# Substitutions in a nanobody modelled against a VbhA domain protein

The target was a bacterial antitoxin VbhA domain-containing protein.

Target sequence: MQHDAIPSELPRAPFDLNDFARRAVLAGIHQAVDDPSEMKFRIMLARDCGHLTDTQAREMIVAHKLEAA

Starting nanobody (the binder, numbered sequentially): QVQLQQSGGGLVQAGGSLRLSCAASGRTSGVFTYGWFRQAPGKEREFVGGIVLFLNVITYADSVRGRFTISRDDAKATVYLQMNSLKPEDTAVYYCATLTRDIDSSTGRLIEIWGQGTQVTVSS

Co-folded model of the target and the binder:
Amino acid sequence: MQHDAIPSELPRAPFDLNDFARRAVLAGIHQAVDDPSEMKFRIMLARDCGHLTDTQAREMIVAHKLEAA
Amino acid sequence: QVQLQQSGGGLVQAGGSLRLSCAASGRTSGVFTYGWFRQAPGKEREFVGGIVLFLNVITYADSVRGRFTISRDDAKATVYLQMNSLKPEDTAVYYCATLTRDIDSSTGRLIEIWGQGTQVTVSS
């Protein structure tokens, strides 16, 4: 299991669960670049959670050629 | 609609171990993230670690990395915090919290559900 990229941020302001989830979900998109259907799922998850706008999600799907996935 | 029930705390000597449990009930289908937090007397609540279920991504605070482990049992809708090599500085009330995919339209934040807290006391 890969540890995420945010452990150095924990001592600053109170860490909240929304910020943890946002960073983990967005980082997870590019961890799936070799699995188009999983990558598309993770982009849609980020959109559904409010971490990406509809436009950002569509642009990312097009940029990675995921329309058929 | 989601409730969290915590268990597993108590008193332990320094160097010892405890496992905390956080069991979800109710409408758990939207639950995707759990976090463990703690608050010691006179201090602000701090993040201990978290997991995103769909991604199986786990993160720990620097102060507990290597000593604490988060795991899950999907059949029981439960996440655990295994705490090893406990120190008196780990003494706190420990909380689990979760996110569903419900967005509060006034803030844009996902709705957080919190457990009731469990006391962990590490004696020297």
């Amino acid at each position: 299991m890969q540890h995420d990229a945010i452990p150095s941020e924990l001592p600053r302001a109170p860490f909240d669960l929304n910020d943890f989830a946002r960073r983990a979900v967005l980082a997870g998109i590019h961890q799936a670049v070799d699995d188009p259907s999983e990558m598309k799922f993770r982009i849609m998850l980020a959109r559904d959670c409010g971490h990406l706008t509809d436009t950002q999600a569509r642009e990312m799907i097009v940029a990675h050629k995921l329309e058929a996935a | 609609q989601v409730q969290l029930q915590q268990s597993g705390g108590g008193l332990v000597q320094a160097g010892g171990s405890l496992r905390l449990s956080c069991a979800a009930s109710g409408r758990t289908s939207g639950v995707f993230t759990y976090g463990w937090f703690r608050q010691a007397p006179g201090k602000e609540r701090e993040f201990v670690g978290g997991i995103v279920l769909f991604l199986n991504v786990i993160t720990y605070a620097d102060s507990v990395r290597g000593r604490f482990t988060i795991s899950r049992d999907d059949a029981k809708a439960t996440v655990y915090l295994q705490m090893n090599s406990l120190k008196p500085e780990d003494t706190a009330v420990y909380y689990c919290a979760t996110l569903t995919r419900d967005i509060d339209s006034s803030t844009g934040r996902l709705i957080e559900i919190w457990g009731q807290g469990t006391q962990v006391t590490v004696s020297s």

All structures were computer models, and effects on binding were predicted from them rather than measured.

## The CDR loops facing target L17, F20 and F41

The first mutant combined T98I and E112H in CDR3. T98 grazed target L17, while E112 hydrogen-bonded to target N18 near the like-charged D16. With these substitutions, engagement was predicted to be greatly impaired. No reliable pose emerged, so the cause was unclear, and the starting design remained the parent sequence.

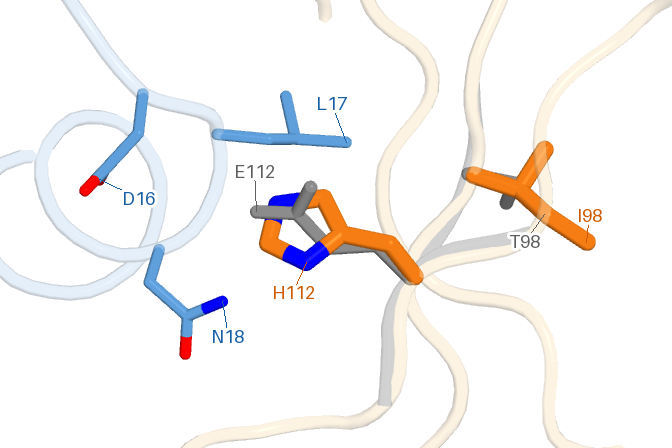
E112H and T98I overlaid on the parent pose near target D16, L17 and N18, with old side chains gray, new ones orange and target residues blue. Each close-up shows one of several predicted models, with close polar atoms joined by dashes; some don't hold up in repeat predictions, and the text doesn't count them.

G50Q and F54I altered CDR2, where G50 brushed target F20 and F54 rested on target F41 and L45. Computed binding was weaker than that of the parent sequence. Q50 reached target F20, but binder T33 and V52 lost their packing there, and I54 only skimmed target L45. Glutamine may have crowded its neighbours.

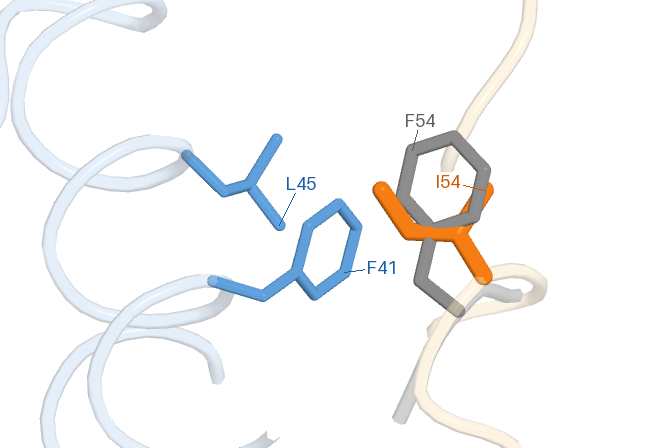
F54I beside target F41 and L45.

The next mutant carried F32H, Y34K, F54A and V57A. F32 lay against target A21 and C49, and F54 against F41 and L45; Y34 grazed target L17 and F20, and V57 grazed A24. The binder was improved in predicted binding and became the parent sequence. H32 kept target C49, A54 kept target F41, and binder V52 gained target V25. Smaller side chains may have let CDR2 settle closer, although no substitution was isolated.

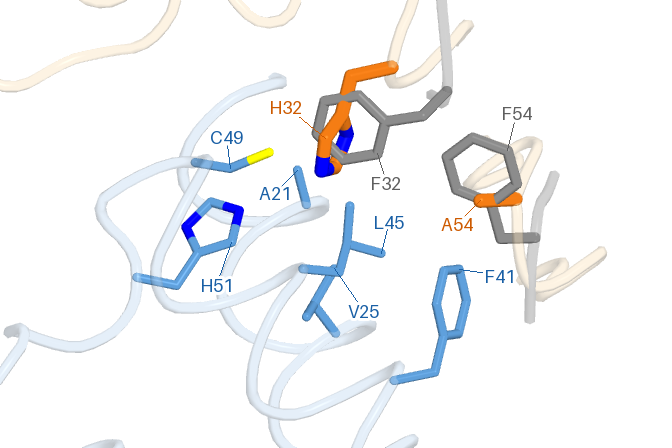
F32H and F54A among target A21, V25, F41, L45, C49 and H51.

T33A shortened a CDR1 residue packed against target L17, F20 and A21, and T107P replaced a CDR3 residue without persistent contacts. Engagement was expected to be enhanced, and both were carried forward. A33 touched those residues only lightly, and binder R109 lost its salt bridge to target D16. However, binder H32 gained target L45 and a hydrogen bond to target H51, while binder V52 gained A21, suggesting a better overall fit.

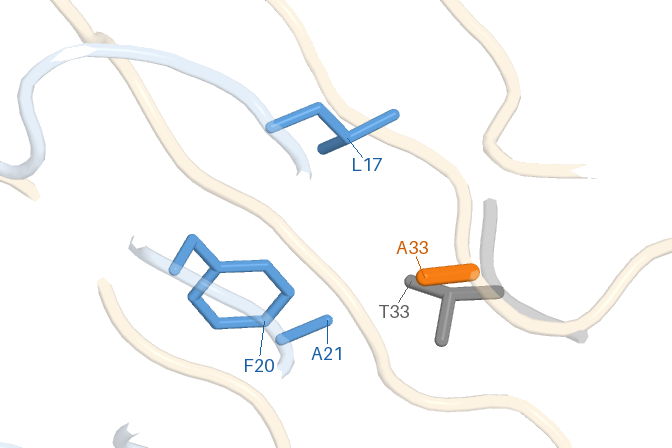
T33A facing target L17, F20 and A21.

I51V and L99G followed. I51 brushed target F20, and L99 packed against target L17 and N18. Modelled binding was weaker than the parent's. V51 behaved much like isoleucine, but G99 scarcely reached the target, and binder H32 lost target L45 and H51. Removing leucine probably cost nonpolar packing and may have loosened CDR3.

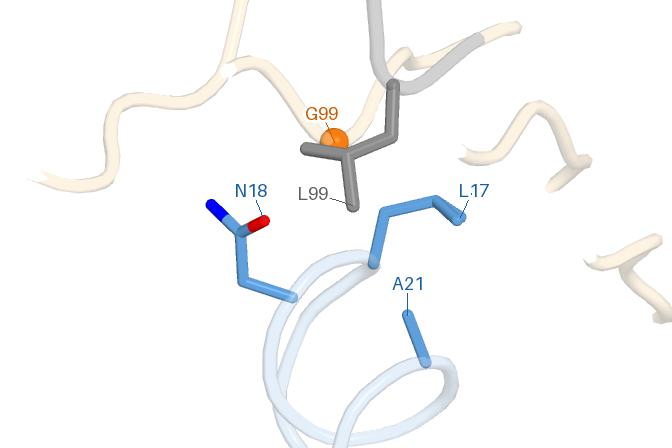
L99G near target L17, N18 and A21.

G35Y and G50S replaced glycines that grazed target L17 and F20, respectively. Carrying both, the binder was impaired in predicted binding. Y35 packed against target L17, F20 and A21, while S50 made no lasting contact. The pose shifted and binder H32 again lost target L45 and H51, suggesting that the ring could not fit without displacing the target.

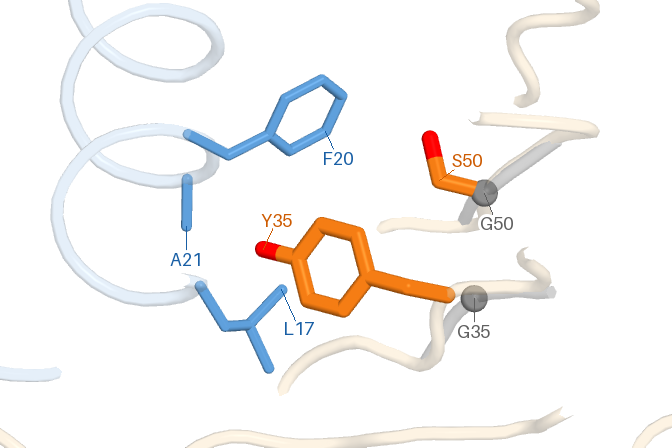
G35Y and G50S near target L17, F20 and A21, with the parent overlaid on the new pose.

## The regions around target D48 to H51 and L17 to V25

G50H was paired with G108R. Binder G50 lay just within reach of target F20, and G108 skimmed target D48, C49 and G50. Engagement was predicted to be severely impaired. With no dependable pose, crowding at either former glycine was only a conjecture.

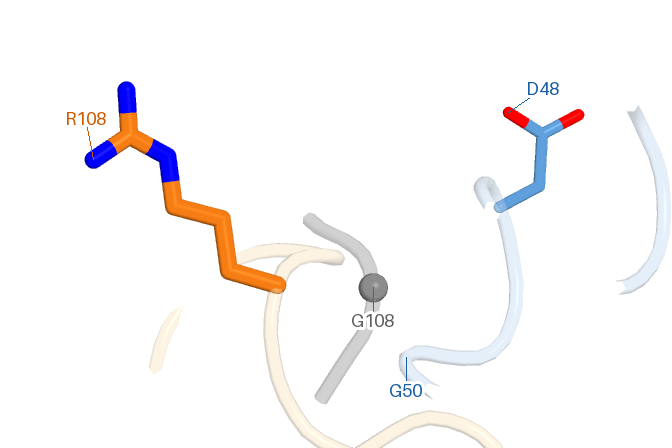
G108R overlaid on the parent pose beside target D48 and G50.

Another mutant combined H32Y, A33T, K34Y and A54Y. H32 packed against target L45 and C49 and hydrogen-bonded to H51. A33 and K34 lightly touched target L17 and F20 (A33 also A21), and A54 brushed target F41 and L45. Computed binding was weaker than the parent's. Y32 kept the hydrogen bond, but it and binder L55 lost target L45, which Y54 now contacted. L55 also lost target V25, so added bulk may have disturbed CDR2.

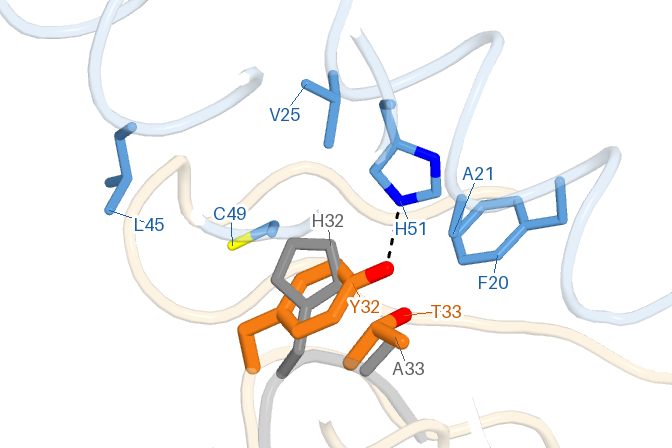
H32Y and A33T among target F20, A21, V25, L45, C49 and H51.

A97G and T98L changed two CDR3 residues at the fringe of target L17. This binder was improved in predicted binding and became the parent sequence. Both new residues still only grazed that leucine, but binder framework residues F37 and W114 gained packing on target F15 and L17, respectively. The benefit was probably indirect, perhaps through the shape of the loop base.

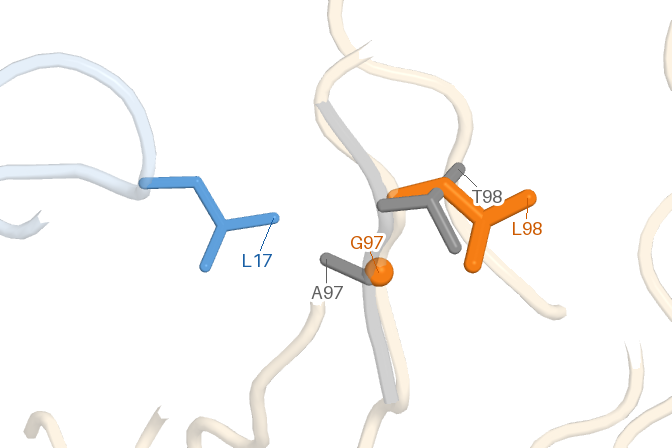
A97G and T98L near target L17.

V52L and G108H came next. V52 packed against target F20, A21 and V25, and G108 shared a backbone hydrogen bond with target D48. Engagement was expected to be impaired. L52 exchanged target F20 for A24, and H108 bonded to the backbone of target R47 instead of D48. Either larger residue may have disrupted a close fit.

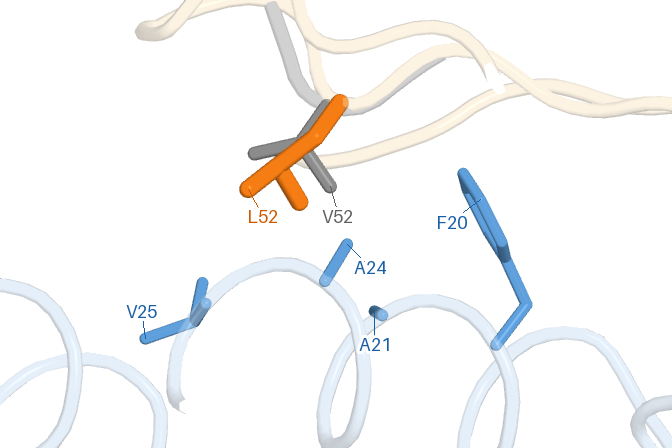
V52L against target F20, A21, A24 and V25.

## The sites around target D16 to F20 and L45

H32L was combined with E112Q. H32 contacted target L45, C49 and H51, while E112 packed against target D16 and L17 and hydrogen-bonded to the backbone of L17 and N18. Modelled binding was much weaker than the parent's. Q112 replaced the like-charge pairing with a hydrogen bond to target D16 but lost the bond to N18, and L32 retained only target C49. These losses apparently outweighed any relief of repulsion.

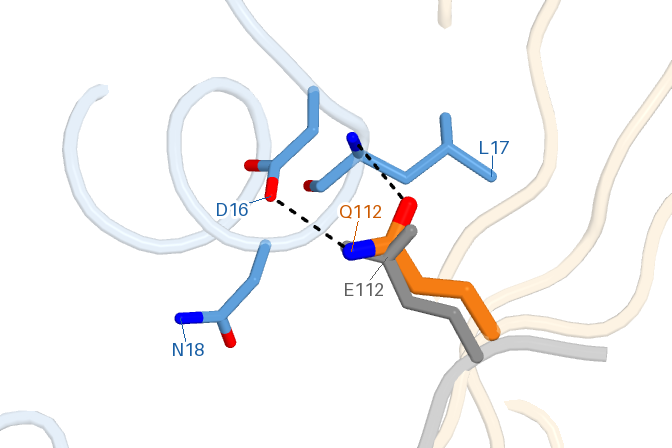
E112Q beside target D16, L17 and N18.

L55M accompanied E112I. L55 packed against target V25, R42 and L45, and E112 held its two backbone partners. The binder was impaired in predicted binding. M55 kept all of leucine's partners, whereas I112 lost the hydrogen bonds and binder W114 left target L17. A nonpolar side chain cannot accept such bonds, making position 112 the likelier cause.

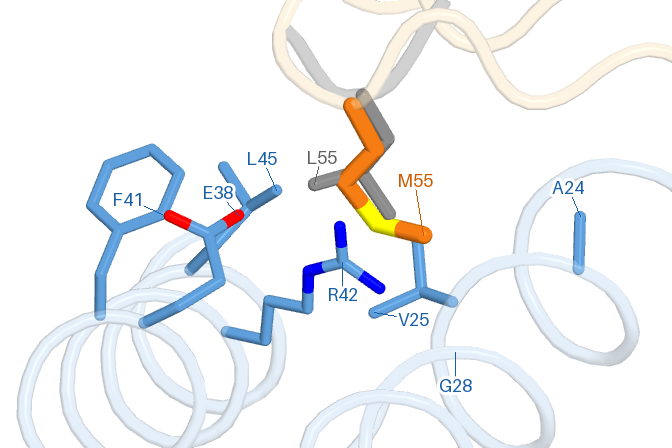
L55M among target A24, V25, G28, E38, F41, R42 and L45.

I51Q and L55A replaced a residue grazing target F20 and the leucine nestled against target V25, R42 and L45. Engagement was predicted to be greatly impaired. Q51 still brushed target F20, but A55 had no persistent contact. Alanine was probably too short for this patch, although polar glutamine may also have unsettled CDR2.

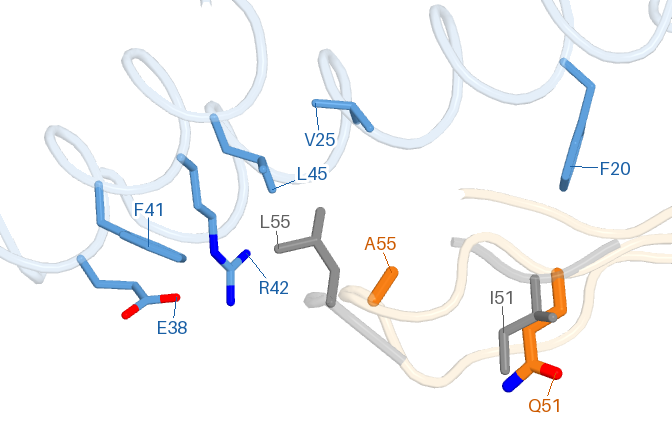
L55A and I51Q near target F20, V25, E38, F41, R42 and L45.

G35V, L55V, G97N and E112R were introduced together. Both glycines skimmed target L17, L55 lay on target V25, R42 and L45, and E112 bonded to the target backbone. Computed binding was far weaker than the parent's. No reliable pose was obtained, so the loss could not be assigned, but a positive charge near target D16 did not rescue this combination.

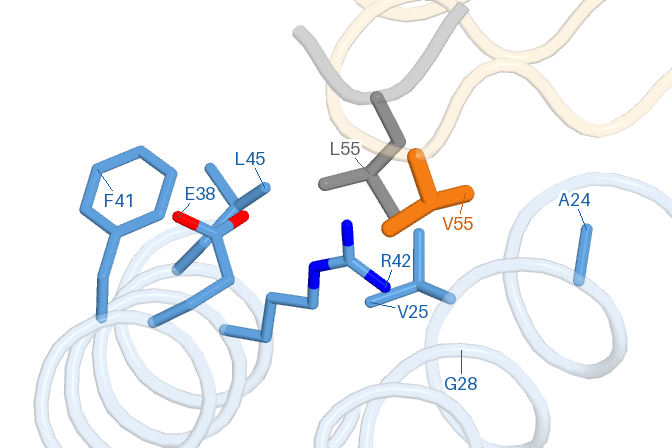
L55V near target A24, V25, G28, E38, F41, R42 and L45.

G97L and R101K altered residues that lightly touched target L17 and D48, respectively. Carrying them, the binder was impaired in predicted binding. K101 remained peripheral and L97 packed against target L17, but binder F37 lost target F15 and D16, and binder F47 traded target P14 for F15. The added leucine may have pushed this target loop out of position.

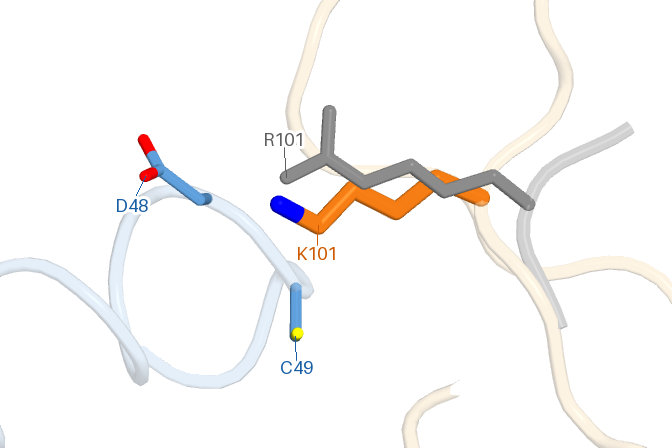
R101K near target D48 and C49.

G50V and L98I changed binder residues grazing target F20 and L17, respectively. Engagement was expected to be severely impaired. I98 remained marginal, while V50 packed against target L17, F20 and A21, and binder V52 and T59 lost target F20. Valine plausibly took space that this ring needed, although isoleucine at 98 had also appeared in another strongly disfavoured mutant.

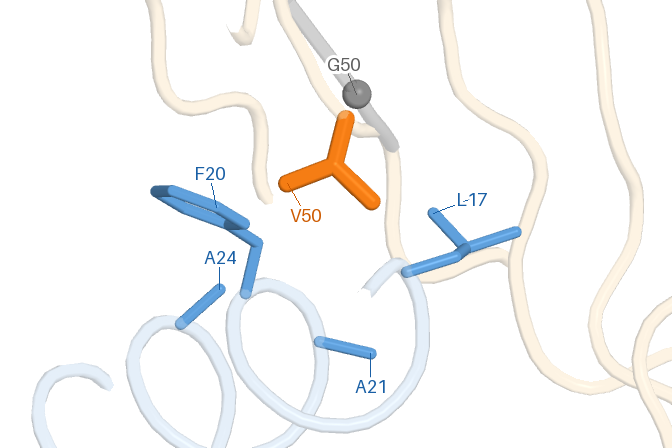
G50V near target L17, F20, A21 and A24, with the parent overlaid on the new pose.

## The interface as a whole

The best design carried F32H, T33A, Y34K, F54A, V57A, A97G, T98L and T107P. Its interface was confidently modelled, and its predicted binding was far better than at the start.

Final sequence: QVQLQQSGGGLVQAGGSLRLSCAASGRTSGVHAKGWFRQAPGKEREFVGGIVLALNAITYADSVRGRFTISRDDAKATVYLQMNSLKPEDTAVYYCGLLTRDIDSSPGRLIEIWGQGTQVTVSS

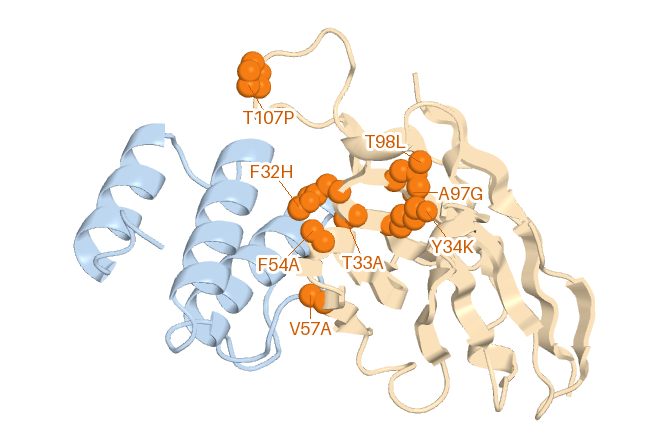
The final complex, with the target pale blue, the binder pale orange and side chains that differ from the start as orange spheres.

Because substitutions were always combined, preferences at single positions remained inferences. The predictions favoured nonpolar cover of target P14 to V25, supplied by binder F37, F47, V52, L99 and W114 together with T59. They also favoured a leucine at binder position 55 against target V25, R42 and L45, and a histidine at 32 that could both pack and hydrogen-bond to target H51. Binder L110 covered target C49.

The target backbone offered polar anchors: F15 for binder R45, D48 for binder G108, and L17 and N18 for binder E112. That glutamate was favoured despite the nearby target D16, as every mutant replacing it fared worse.

Elsewhere, the models favoured leaving room, with glycine at binder positions 35, 50, 97 and 108 and alanine at 33 and 54. They argued against filling those spaces, shortening binder L55 or L99, or giving up hydrogen bonds to the target backbone to remove an apparent charge clash.